# Substitutions in an antibody Fv against a Planctomycetota DUF4286 family protein

Target, the DUF4286 family protein or one domain of it: MNAPALYEVEATFADHTVAERWVRWMLDEHITEVCRCGATMGRLIRIDGEKVRYVAQYEFASPGQLENYLQHHAPRLRAEGASRFPLELVSYSRRTGIILRPGG

Starting Fv: VH: QVQLQESGPGLVKPSETLSLTCTVSGGSIKKKFWSWIRQPPGKGLEWIGYIVDEEIIDYNPSLKSRVTISVDTAKNQFSLNLNSVTAADTAVYYCARGSYFSSGSYGFSNAIDVWGQGTPVTVSS VL: DIVMTQSPLSLPVTPGEPASMSCRSSQSLRASDGDNFLDWYLQKPGQSPQLLIYLASKRFSGVSDRFSGSGSGTNFTLKISRVEAEDVGVYYCMQNRRPPETFGPGTKVDIK

Predicted complex (target, then binder):
Amino acid sequence: MNAPALYEVEATFADHTVAERWVRWMLDEHITEVCRCGATMGRLIRIDGEKVRYVAQYEFASPGQLENYLQHHAPRLRAEGASRFPLELVSYSRRTGIILRPGG
Amino acid sequence: QVQLQESGPGLVKPSETLSLTCTVSGGSIKKKFWSWIRQPPGKGLEWIGYIVDEEIIDYNPSLKSRVTISVDTAKNQFSLNLNSVTAADTAVYYCARGSYFSSGSYGFSNAIDVWGQGTPVTVSS
Amino acid sequence: DIVMTQSPLSLPVTPGEPASMSCRSSQSLRASDGDNFLDWYLQKPGQSPQLLIYLASKRFSGVSDRFSGSGSGTNFTLKISRVEAEDVGVYYCMQNRRPPETFGPGTKVDIK
Repeated sequence: MNAPALYEVEATFADHTVAERWVRWMLDEHITEVCRCGATMGRLIRIDGEKVRYVAQYEFASPGQLENYLQHHAPRLRAEGASRFPLELVSYSRRTGIILRPGG
Repeated sequence: QVQLQESGPGLVKPSETLSLTCTVSGGSIKKKFWSWIRQPPGKGLEWIGYIVDEEIIDYNPSLKSRVTISVDTAKNQFSLNLNSVTAADTAVYYCARGSYFSSGSYGFSNAIDVWGQGTPVTVSS
Repeated sequence: DIVMTQSPLSLPVTPGEPASMSCRSSQSLRASDGDNFLDWYLQKPGQSPQLLIYLASKRFSGVSDRFSGSGSGTNFTLKISRVEAEDVGVYYCMQNRRPPETFGPGTKVDIK
């Protein structure tokens, strides 16, 4: 009935130094704030490969809870991120989904 | 070298919509923080909201139900619409740019480094 | 919202002498890395505001070294080491630690 929802934010950087500062900010402050605004958990993943890429993964209790976050909280949190890390220095892509039952 | 100029009507009737435009010259509007701030007569400054990169928008919660900020990249302009105005909306309205300054261990701090001249708006019958 | 207060609201000054004013916030402006997200602006009579200090203590380009900012957390101070006639105006603090950004009520600096 109410499957958990997934929200992912992928961040891509050209400059390793900017990325390291962004990672500290994400881990020290921003993920916690997203969780205060409705996410049931959040984590940050470094993506293997040649590009400097990270994915922030957030779970929400339901698609309705994710929609509420996206409408009422995400604009402020995205603006906060843009104020700390210029969009010339980080590129974002975002996706949402439904968490299906885990396989064994 | 970047300059901001507000334009729009100086007088607006109650219940109507206040519409202002800020023209940006000497630089691109893209990927910067663009704010509207107002100052009622004899009073302090109040942040209205900002827009970044045409898409990222945040508003003062006290005004959110009535305010819209938008960007016209082709004209290098951004705009303020404030609906259903009352005498309490009488103020000088400023447009402003935020720039990035390096901060301690984390990325940047955003501070308002360019302000428009301000345009007085009176709400009166 | 983070409420900003300033004192004094009116500050008469004598040219050549030092001046000092305070800004308080209802919540800490200190990020976990230790930076304080507090800016100071000056609005001279008949003019738009102009940036003086960012990150509590850093002078904006072109601002006289007579101006200095200090403080941390919820308490901040702006000092003018030697007041000049051109320093007349209203000084606003503003926090940009957490949306919505909020200004203090201002300290009006006038010549005695």

The site is largely helical. The heavy chain (HC) covers the target's Arg76–Arg84 stretch, the following Pro86–Leu89 loop, and Arg24, Trp25 and Asp28. The light chain (LC) meets target Glu29, Arg76 and Arg84. Numbering is sequential along each chain, and residues without an HC or LC label belong to the target.

Structures and binding outcomes alike are computed, and nothing is measured. Each variant is built on and compared with the template, the best design so far.

## 1. CDR-H1

When HC K31E is modeled, the complex is destabilized. HC Lys31 lies against Leu87 and Glu88, whereas glutamate only grazes Glu88. Placing an acid beside an acid probably costs that contact.

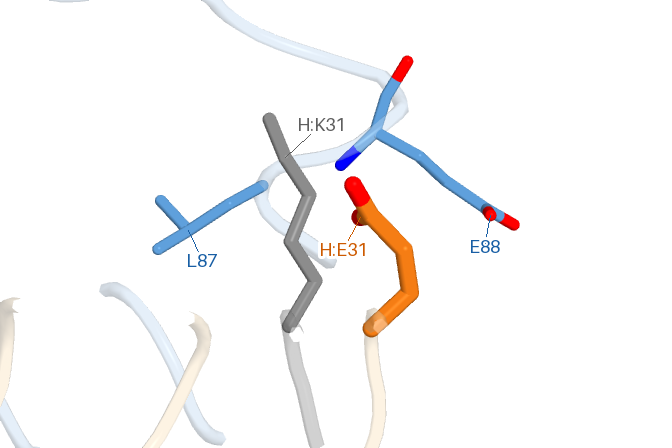
HC K31E near Leu87 and Glu88, with the old side chain gray, the new one orange and target residues blue. Dashes in these pictures mark polar contacts in a single prediction; a bond that most other predictions lack is treated as absent in the text.

## 2. CDR-H2

Per the model, binding after HC D58V moves upward. HC Asp58 rests against Arg76 without forming a salt bridge, and valine lightly brushes Pro75, Arg76 and Ala79. Removing an unpaired charge from a partly nonpolar surface may explain the gain. This variant becomes the template.

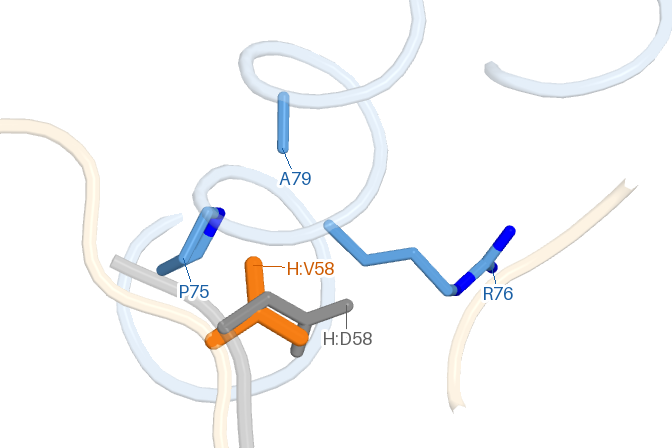
HC D58V near Pro75, Arg76 and Ala79.

## 3. CDR-H3, CDR-L1 and CDR-L3

Predicted affinity following HC N110L with LC A31R/R97E decreases sharply. HC Leu110 keeps the Ser83 contact. LC Arg31 gains salt bridges to Glu29 and Glu80 but sits near the like-charged Arg84. LC Glu97 gives up arginine's bridge to Glu29, and LC Arg98 loses its bridge to Glu80. The new pairings apparently cannot replace the old.

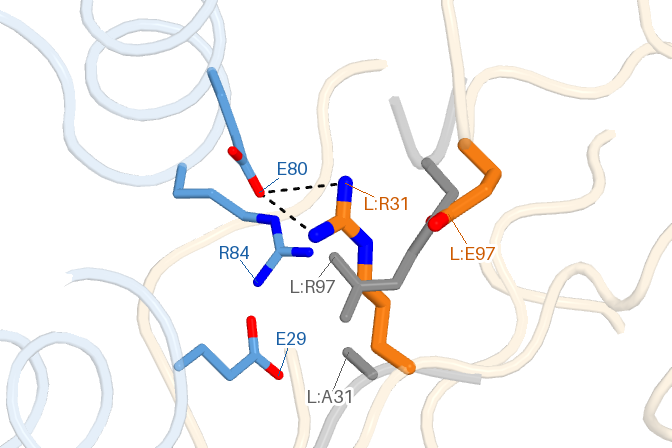
LC A31R/R97E near Glu29, Glu80 and Arg84.

## 4. CDR-L1

LC A31V is predicted to be unfavorable for binding. Alanine and valine both just skim Glu29 and Arg84, so the contacts do not explain the loss. This spot may prefer a small residue.

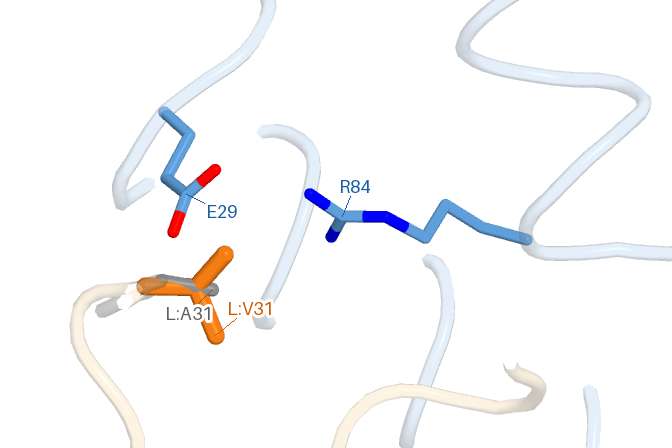
LC A31V near Glu29 and Arg84.

## 5. CDR-H3 and CDR-L3

Modeling HC S105Q/Y106E/S109N with LC R97K destabilizes the complex. HC Gln105 keeps a backbone hydrogen bond to Arg21, and HC Asn109 adds a hydrogen bond to Ser83. HC Glu106 bonds to Arg21 through its backbone but loses tyrosine's packing against Arg24 and Trp25 and its hydrogen bond to Asp28. LC Lys97 keeps the charge but not the Glu29 bridge. Either loss could be responsible.

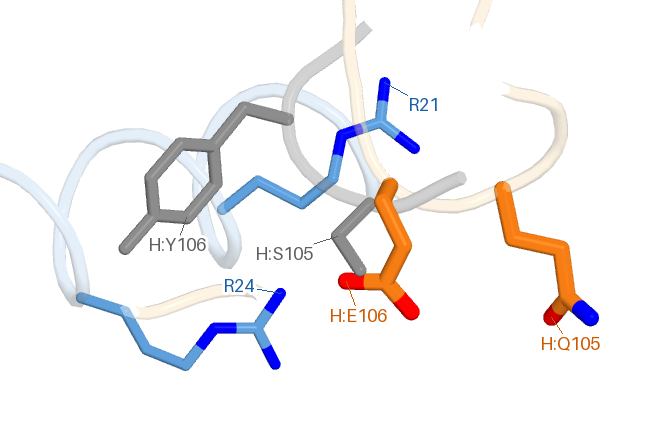
HC S105Q/Y106E near Arg21 and Arg24, with the old binder laid onto the new pose.

## 6. CDR-H1, CDR-H3 and CDR-L1

Modeled binding after HC K31I/Y106W/G107P with LC F37D moves steeply downward. The variant cannot be placed reliably, so its contacts are unknown. In the template, HC Lys31 touches Glu88, HC Tyr106 bonds to Asp28, and HC Gly107 and LC Phe37 adjoin Arg84. Proline might distort CDR-H3, but no single substitution can be blamed.

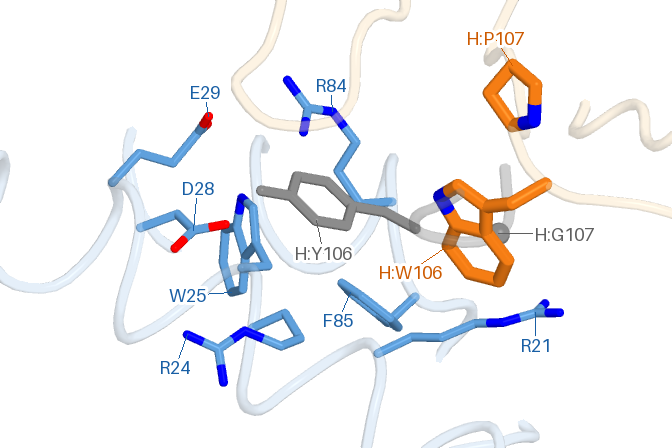
HC Y106W/G107P laid onto the earlier design's pose, near Arg24, Trp25, Asp28 and Arg84.

## 7. CDR-H1, CDR-L1 and CDR-L3

Expected affinity following HC F33G with LC S32K/R98H decreases. Glycine removes the ring lying against Ala82 and Ser83. LC Lys32 trades serine's side-chain hydrogen bond to Glu29 for one to the Asp28 backbone. LC His98 offers Glu80 a hydrogen bond where arginine bridged both Glu33 and Glu80. Lost packing and lost charge pairing may both contribute.

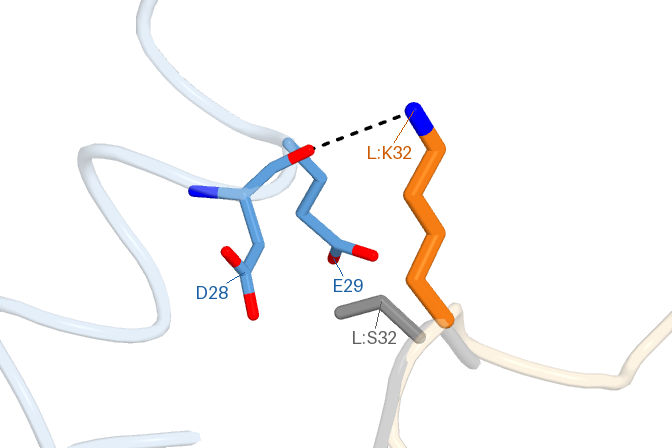
LC S32K near Asp28 and Glu29.

## 8. CDR-H2, CDR-H3 and CDR-L3

HC I56V/F108W with LC E101L is computed to be favorable for binding. HC Trp108 keeps phenylalanine's backbone pairing with Arg84 and its packing against Arg84, Pro86 and Leu89. It adds Phe85 and a further hydrogen bond to Arg84. HC Val56 retains Ala79 but releases Arg78, and neither residue at LC 101 makes a lasting contact. The larger ring is a plausible cause, though it is not tested alone. All three substitutions enter the template.

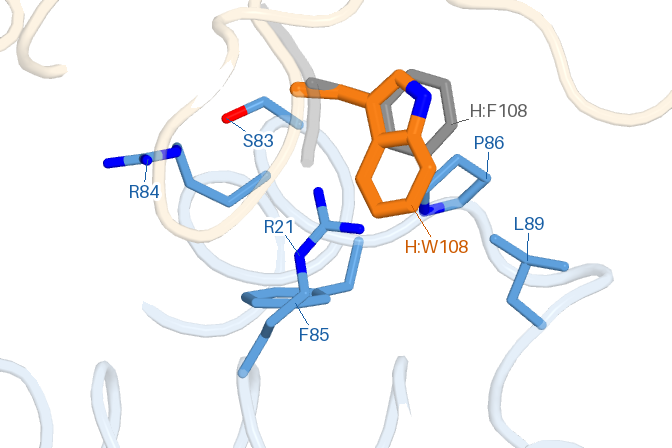
HC F108W near Arg84, Phe85, Pro86 and Leu89.

## 9. CDR-H2, CDR-H3 and CDR-L3

With HC V56A/Y100F/W108F and LC P99G, the modeled complex is destabilized. HC Phe100 lacks the hydroxyl that bonds to the Ala82 backbone, and HC Phe108 no longer reaches Phe85. LC Gly99 exchanges proline's packing against Arg76 and Glu80 for a backbone bond to Glu80. HC Ala56 touches Arg78 as well as Ala79. Trimming several side chains probably loosens the fit.

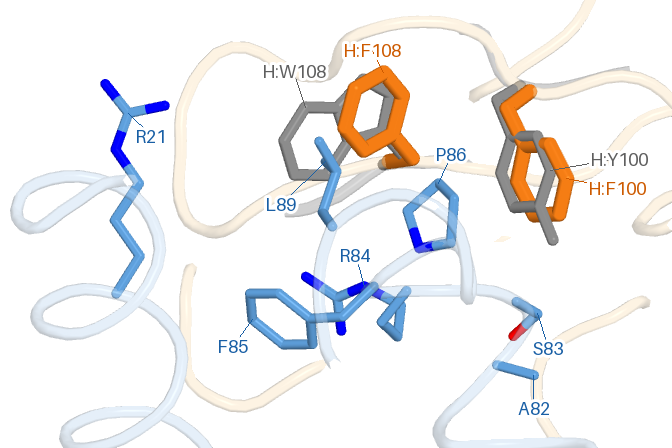
HC Y100F/W108F near Ala82, Arg84, Phe85 and Pro86.

## 10. CDR-H1, CDR-H2 and CDR-L3

Per the model, binding after HC F33P/E55S with LC P99F moves neither up nor down appreciably. HC Pro33 loses Ala82 and Ser83, while LC Phe99 adds Ala79 and Ser83 to its Arg76 and Glu80 contacts. HC 55 stays off the target. One ring may offset the loss of the other. The template stands.

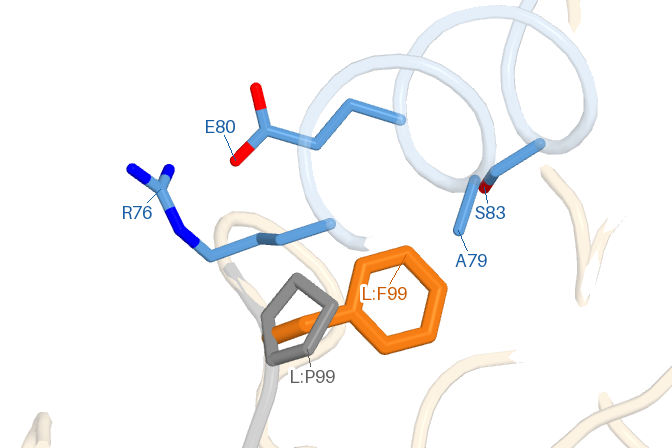
LC P99F near Arg76, Ala79, Glu80 and Ser83.

## 11. CDR-L2

Predicted affinity following LC F60L is roughly maintained. Neither side chain holds a contact with the target. A salt bridge from LC Asp35 to Arg84 disappears at little apparent cost. The template is unchanged.

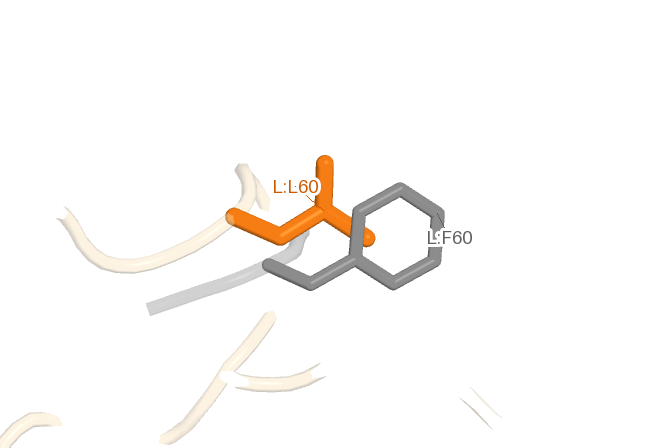
LC F60L, with no target residue close enough to draw.

## 12. CDR-H1, CDR-H2 and CDR-H3

HC F33P/D53G/G107A/W108Y is predicted to be unfavorable for binding. HC Ala107 presses closer to Arg84 and Phe85, but HC Tyr108 loses Phe85 and a hydrogen bond to Arg84. HC Pro33 again leaves Ala82 and Ser83, and HC 53 has no stable contact before or after. The aromatic losses probably outweigh the added methyl group.

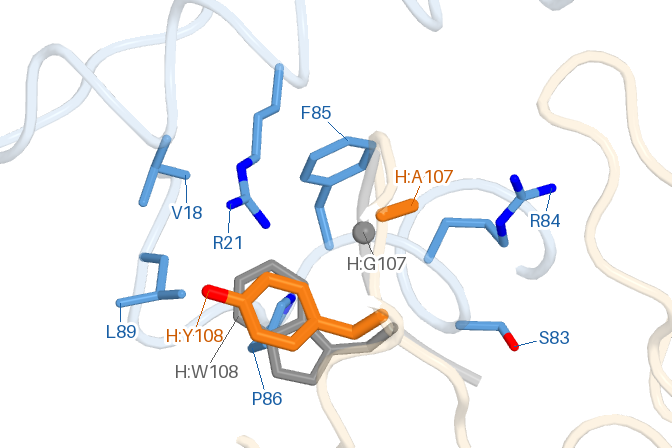
HC G107A/W108Y near Val18, Arg84, Phe85 and Leu89.

## 13. CDR-H1 and CDR-H3

When HC F33A/G107A/W108Y is modeled, the complex is destabilized. The CDR-H3 contacts change as in variant 12, and alanine, like proline, fails to hold Ala82 and Ser83. With HC Asp53 retained, the result points toward the positions the two variants share.

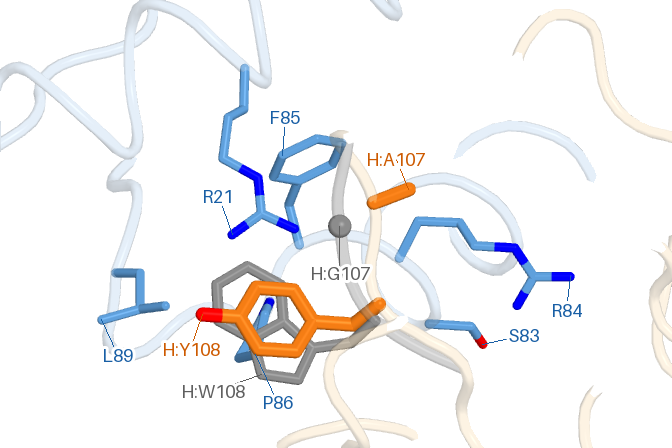
HC G107A/W108Y near Arg84, Phe85, Pro86 and Leu89.

## 14. CDR-H2, CDR-H3 and CDR-L1

Computed binding after HC Y50F/E55L/S109D with LC F37L moves downward. HC Phe50 still meets Ala79, LC Leu37 still meets Arg84, and HC 55 remains free. HC Asp109 drops a faint Ser83 contact, and HC Tyr106 loses its packing against Asp28. These small shifts offer no clear explanation.

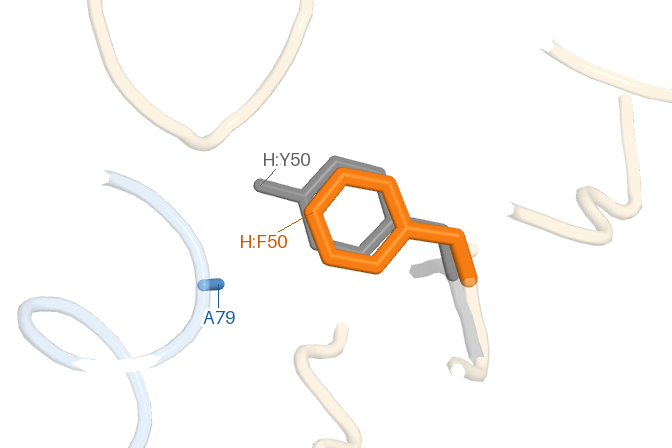
HC Y50F near Ala79.

## 15. CDR-H1

Predicted affinity following HC F33P alone decreases. The Ala82 and Ser83 packing is lost. HC Tyr50 gains a hydrogen bond to the Ala79 backbone, and HC Val52 and HC Glu55 reach Leu87, apparently without making up for it. This supports the idea that another substitution compensates in variant 10.

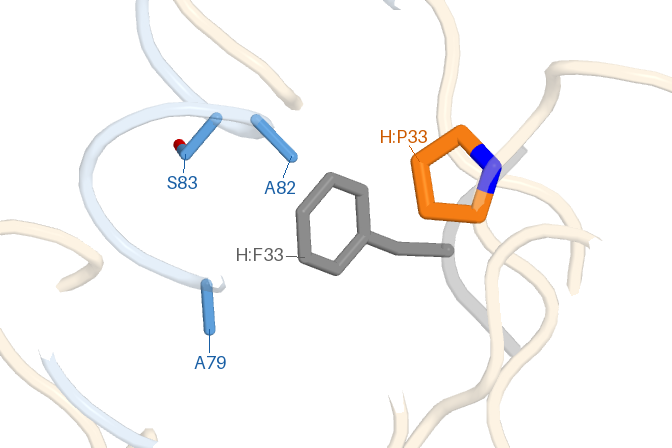
HC F33P near Ala79, Ala82 and Ser83.

## 16. CDR-L1

LC S32R is modeled as about neutral for binding. Arginine keeps the backbone bond to Glu29 but swaps serine's side-chain contacts there for packing against Asp28 and a bond to its backbone. No salt bridge forms, and the exchange appears even. The template keeps serine.

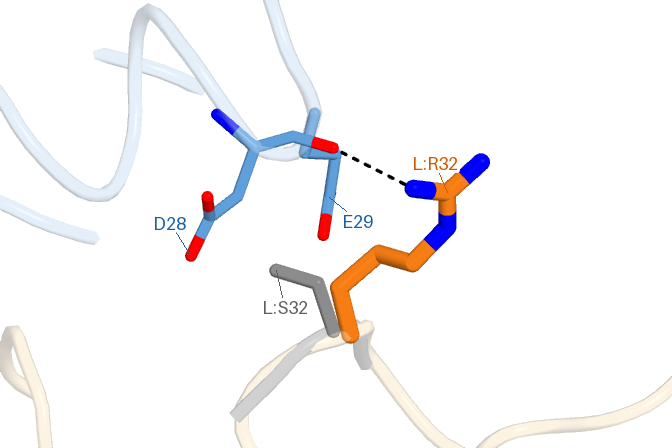
LC S32R near Asp28 and Glu29.

## 17. CDR-H1, CDR-H2, CDR-L2 and CDR-L3

With HC F33P/Y50L and LC F60L/P99F, the modeled complex is stabilized. HC Pro33 releases Ala82 and Ser83, HC Leu50 releases Ala79, and LC Leu60 stays off the target. LC Phe99 now covers Ala79 along with Arg76 and Glu80. Elsewhere, HC Lys32 bridges to Glu88, and HC Val52 and HC Glu55 meet Leu87. Smaller HC side chains may make room for the new LC ring, though no variant isolates this. All four substitutions are kept.

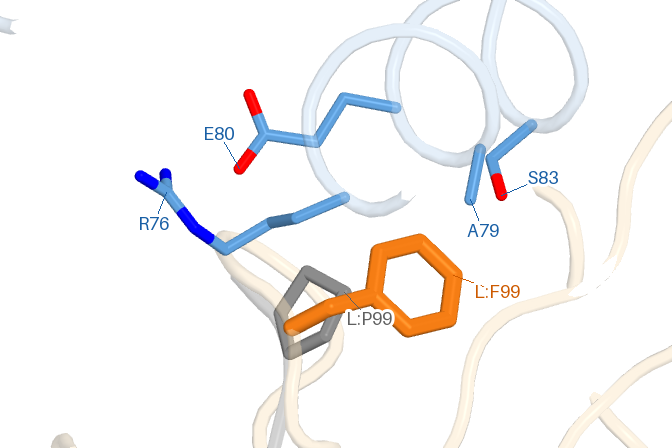
LC P99F near Arg76, Ala79, Glu80 and Ser83.

## The best design

Variant 17 is the best overall, with a confidently modeled interface and predicted binding far above the start. It carries HC F33P/Y50L/I56V/D58V/F108W and LC F60L/P99F/E101L.

Final Fv: VH: QVQLQESGPGLVKPSETLSLTCTVSGGSIKKKPWSWIRQPPGKGLEWIGLIVDEEVIVYNPSLKSRVTISVDTAKNQFSLNLNSVTAADTAVYYCARGSYFSSGSYGWSNAIDVWGQGTPVTVSS VL: DIVMTQSPLSLPVTPGEPASMSCRSSQSLRASDGDNFLDWYLQKPGQSPQLLIYLASKRLSGVSDRFSGSGSGTNFTLKISRVEAEDVGVYYCMQNRRFPLTFGPGTKVDIK

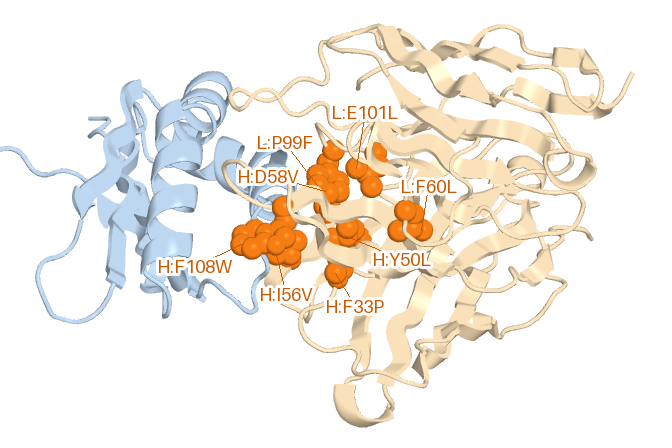
The final complex, with the target pale blue, the binder pale orange and side chains that differ from the start as orange spheres.

## What this target wants

The predictions favor an aromatic CDR-H3. HC Trp108 spans Val18, Phe85, Pro86 and Leu89 while pairing its backbone with Arg84. Tyrosines at HC 100 and HC 106 combine packing with hydrogen bonds to the Ala82 backbone and Asp28. These preferences come from combined substitutions, so their individual weights are uncertain.

Along the Pro75–Ser83 helix, the predictions favor nonpolar contact: valine over aspartate at HC 58, and an aromatic ring from HC 33 or LC 99. The best design uses LC Phe99, together with smaller residues at HC 33 and HC 50.

The target's acids are best met by basic residues, with LC Arg97 at Glu29, LC Arg98 at Glu33 and Glu80, and HC Lys32 at Glu88. LC 32 tolerates arginine, and LC 60 tolerates leucine.

The predictions argue against an acid at HC 31, enlarging LC Ala31, and removing the HC 33 ring without compensation. Variants that replace either CDR-L3 arginine, change HC Gly107 or shrink HC Trp108 also fare worse, though always alongside other substitutions.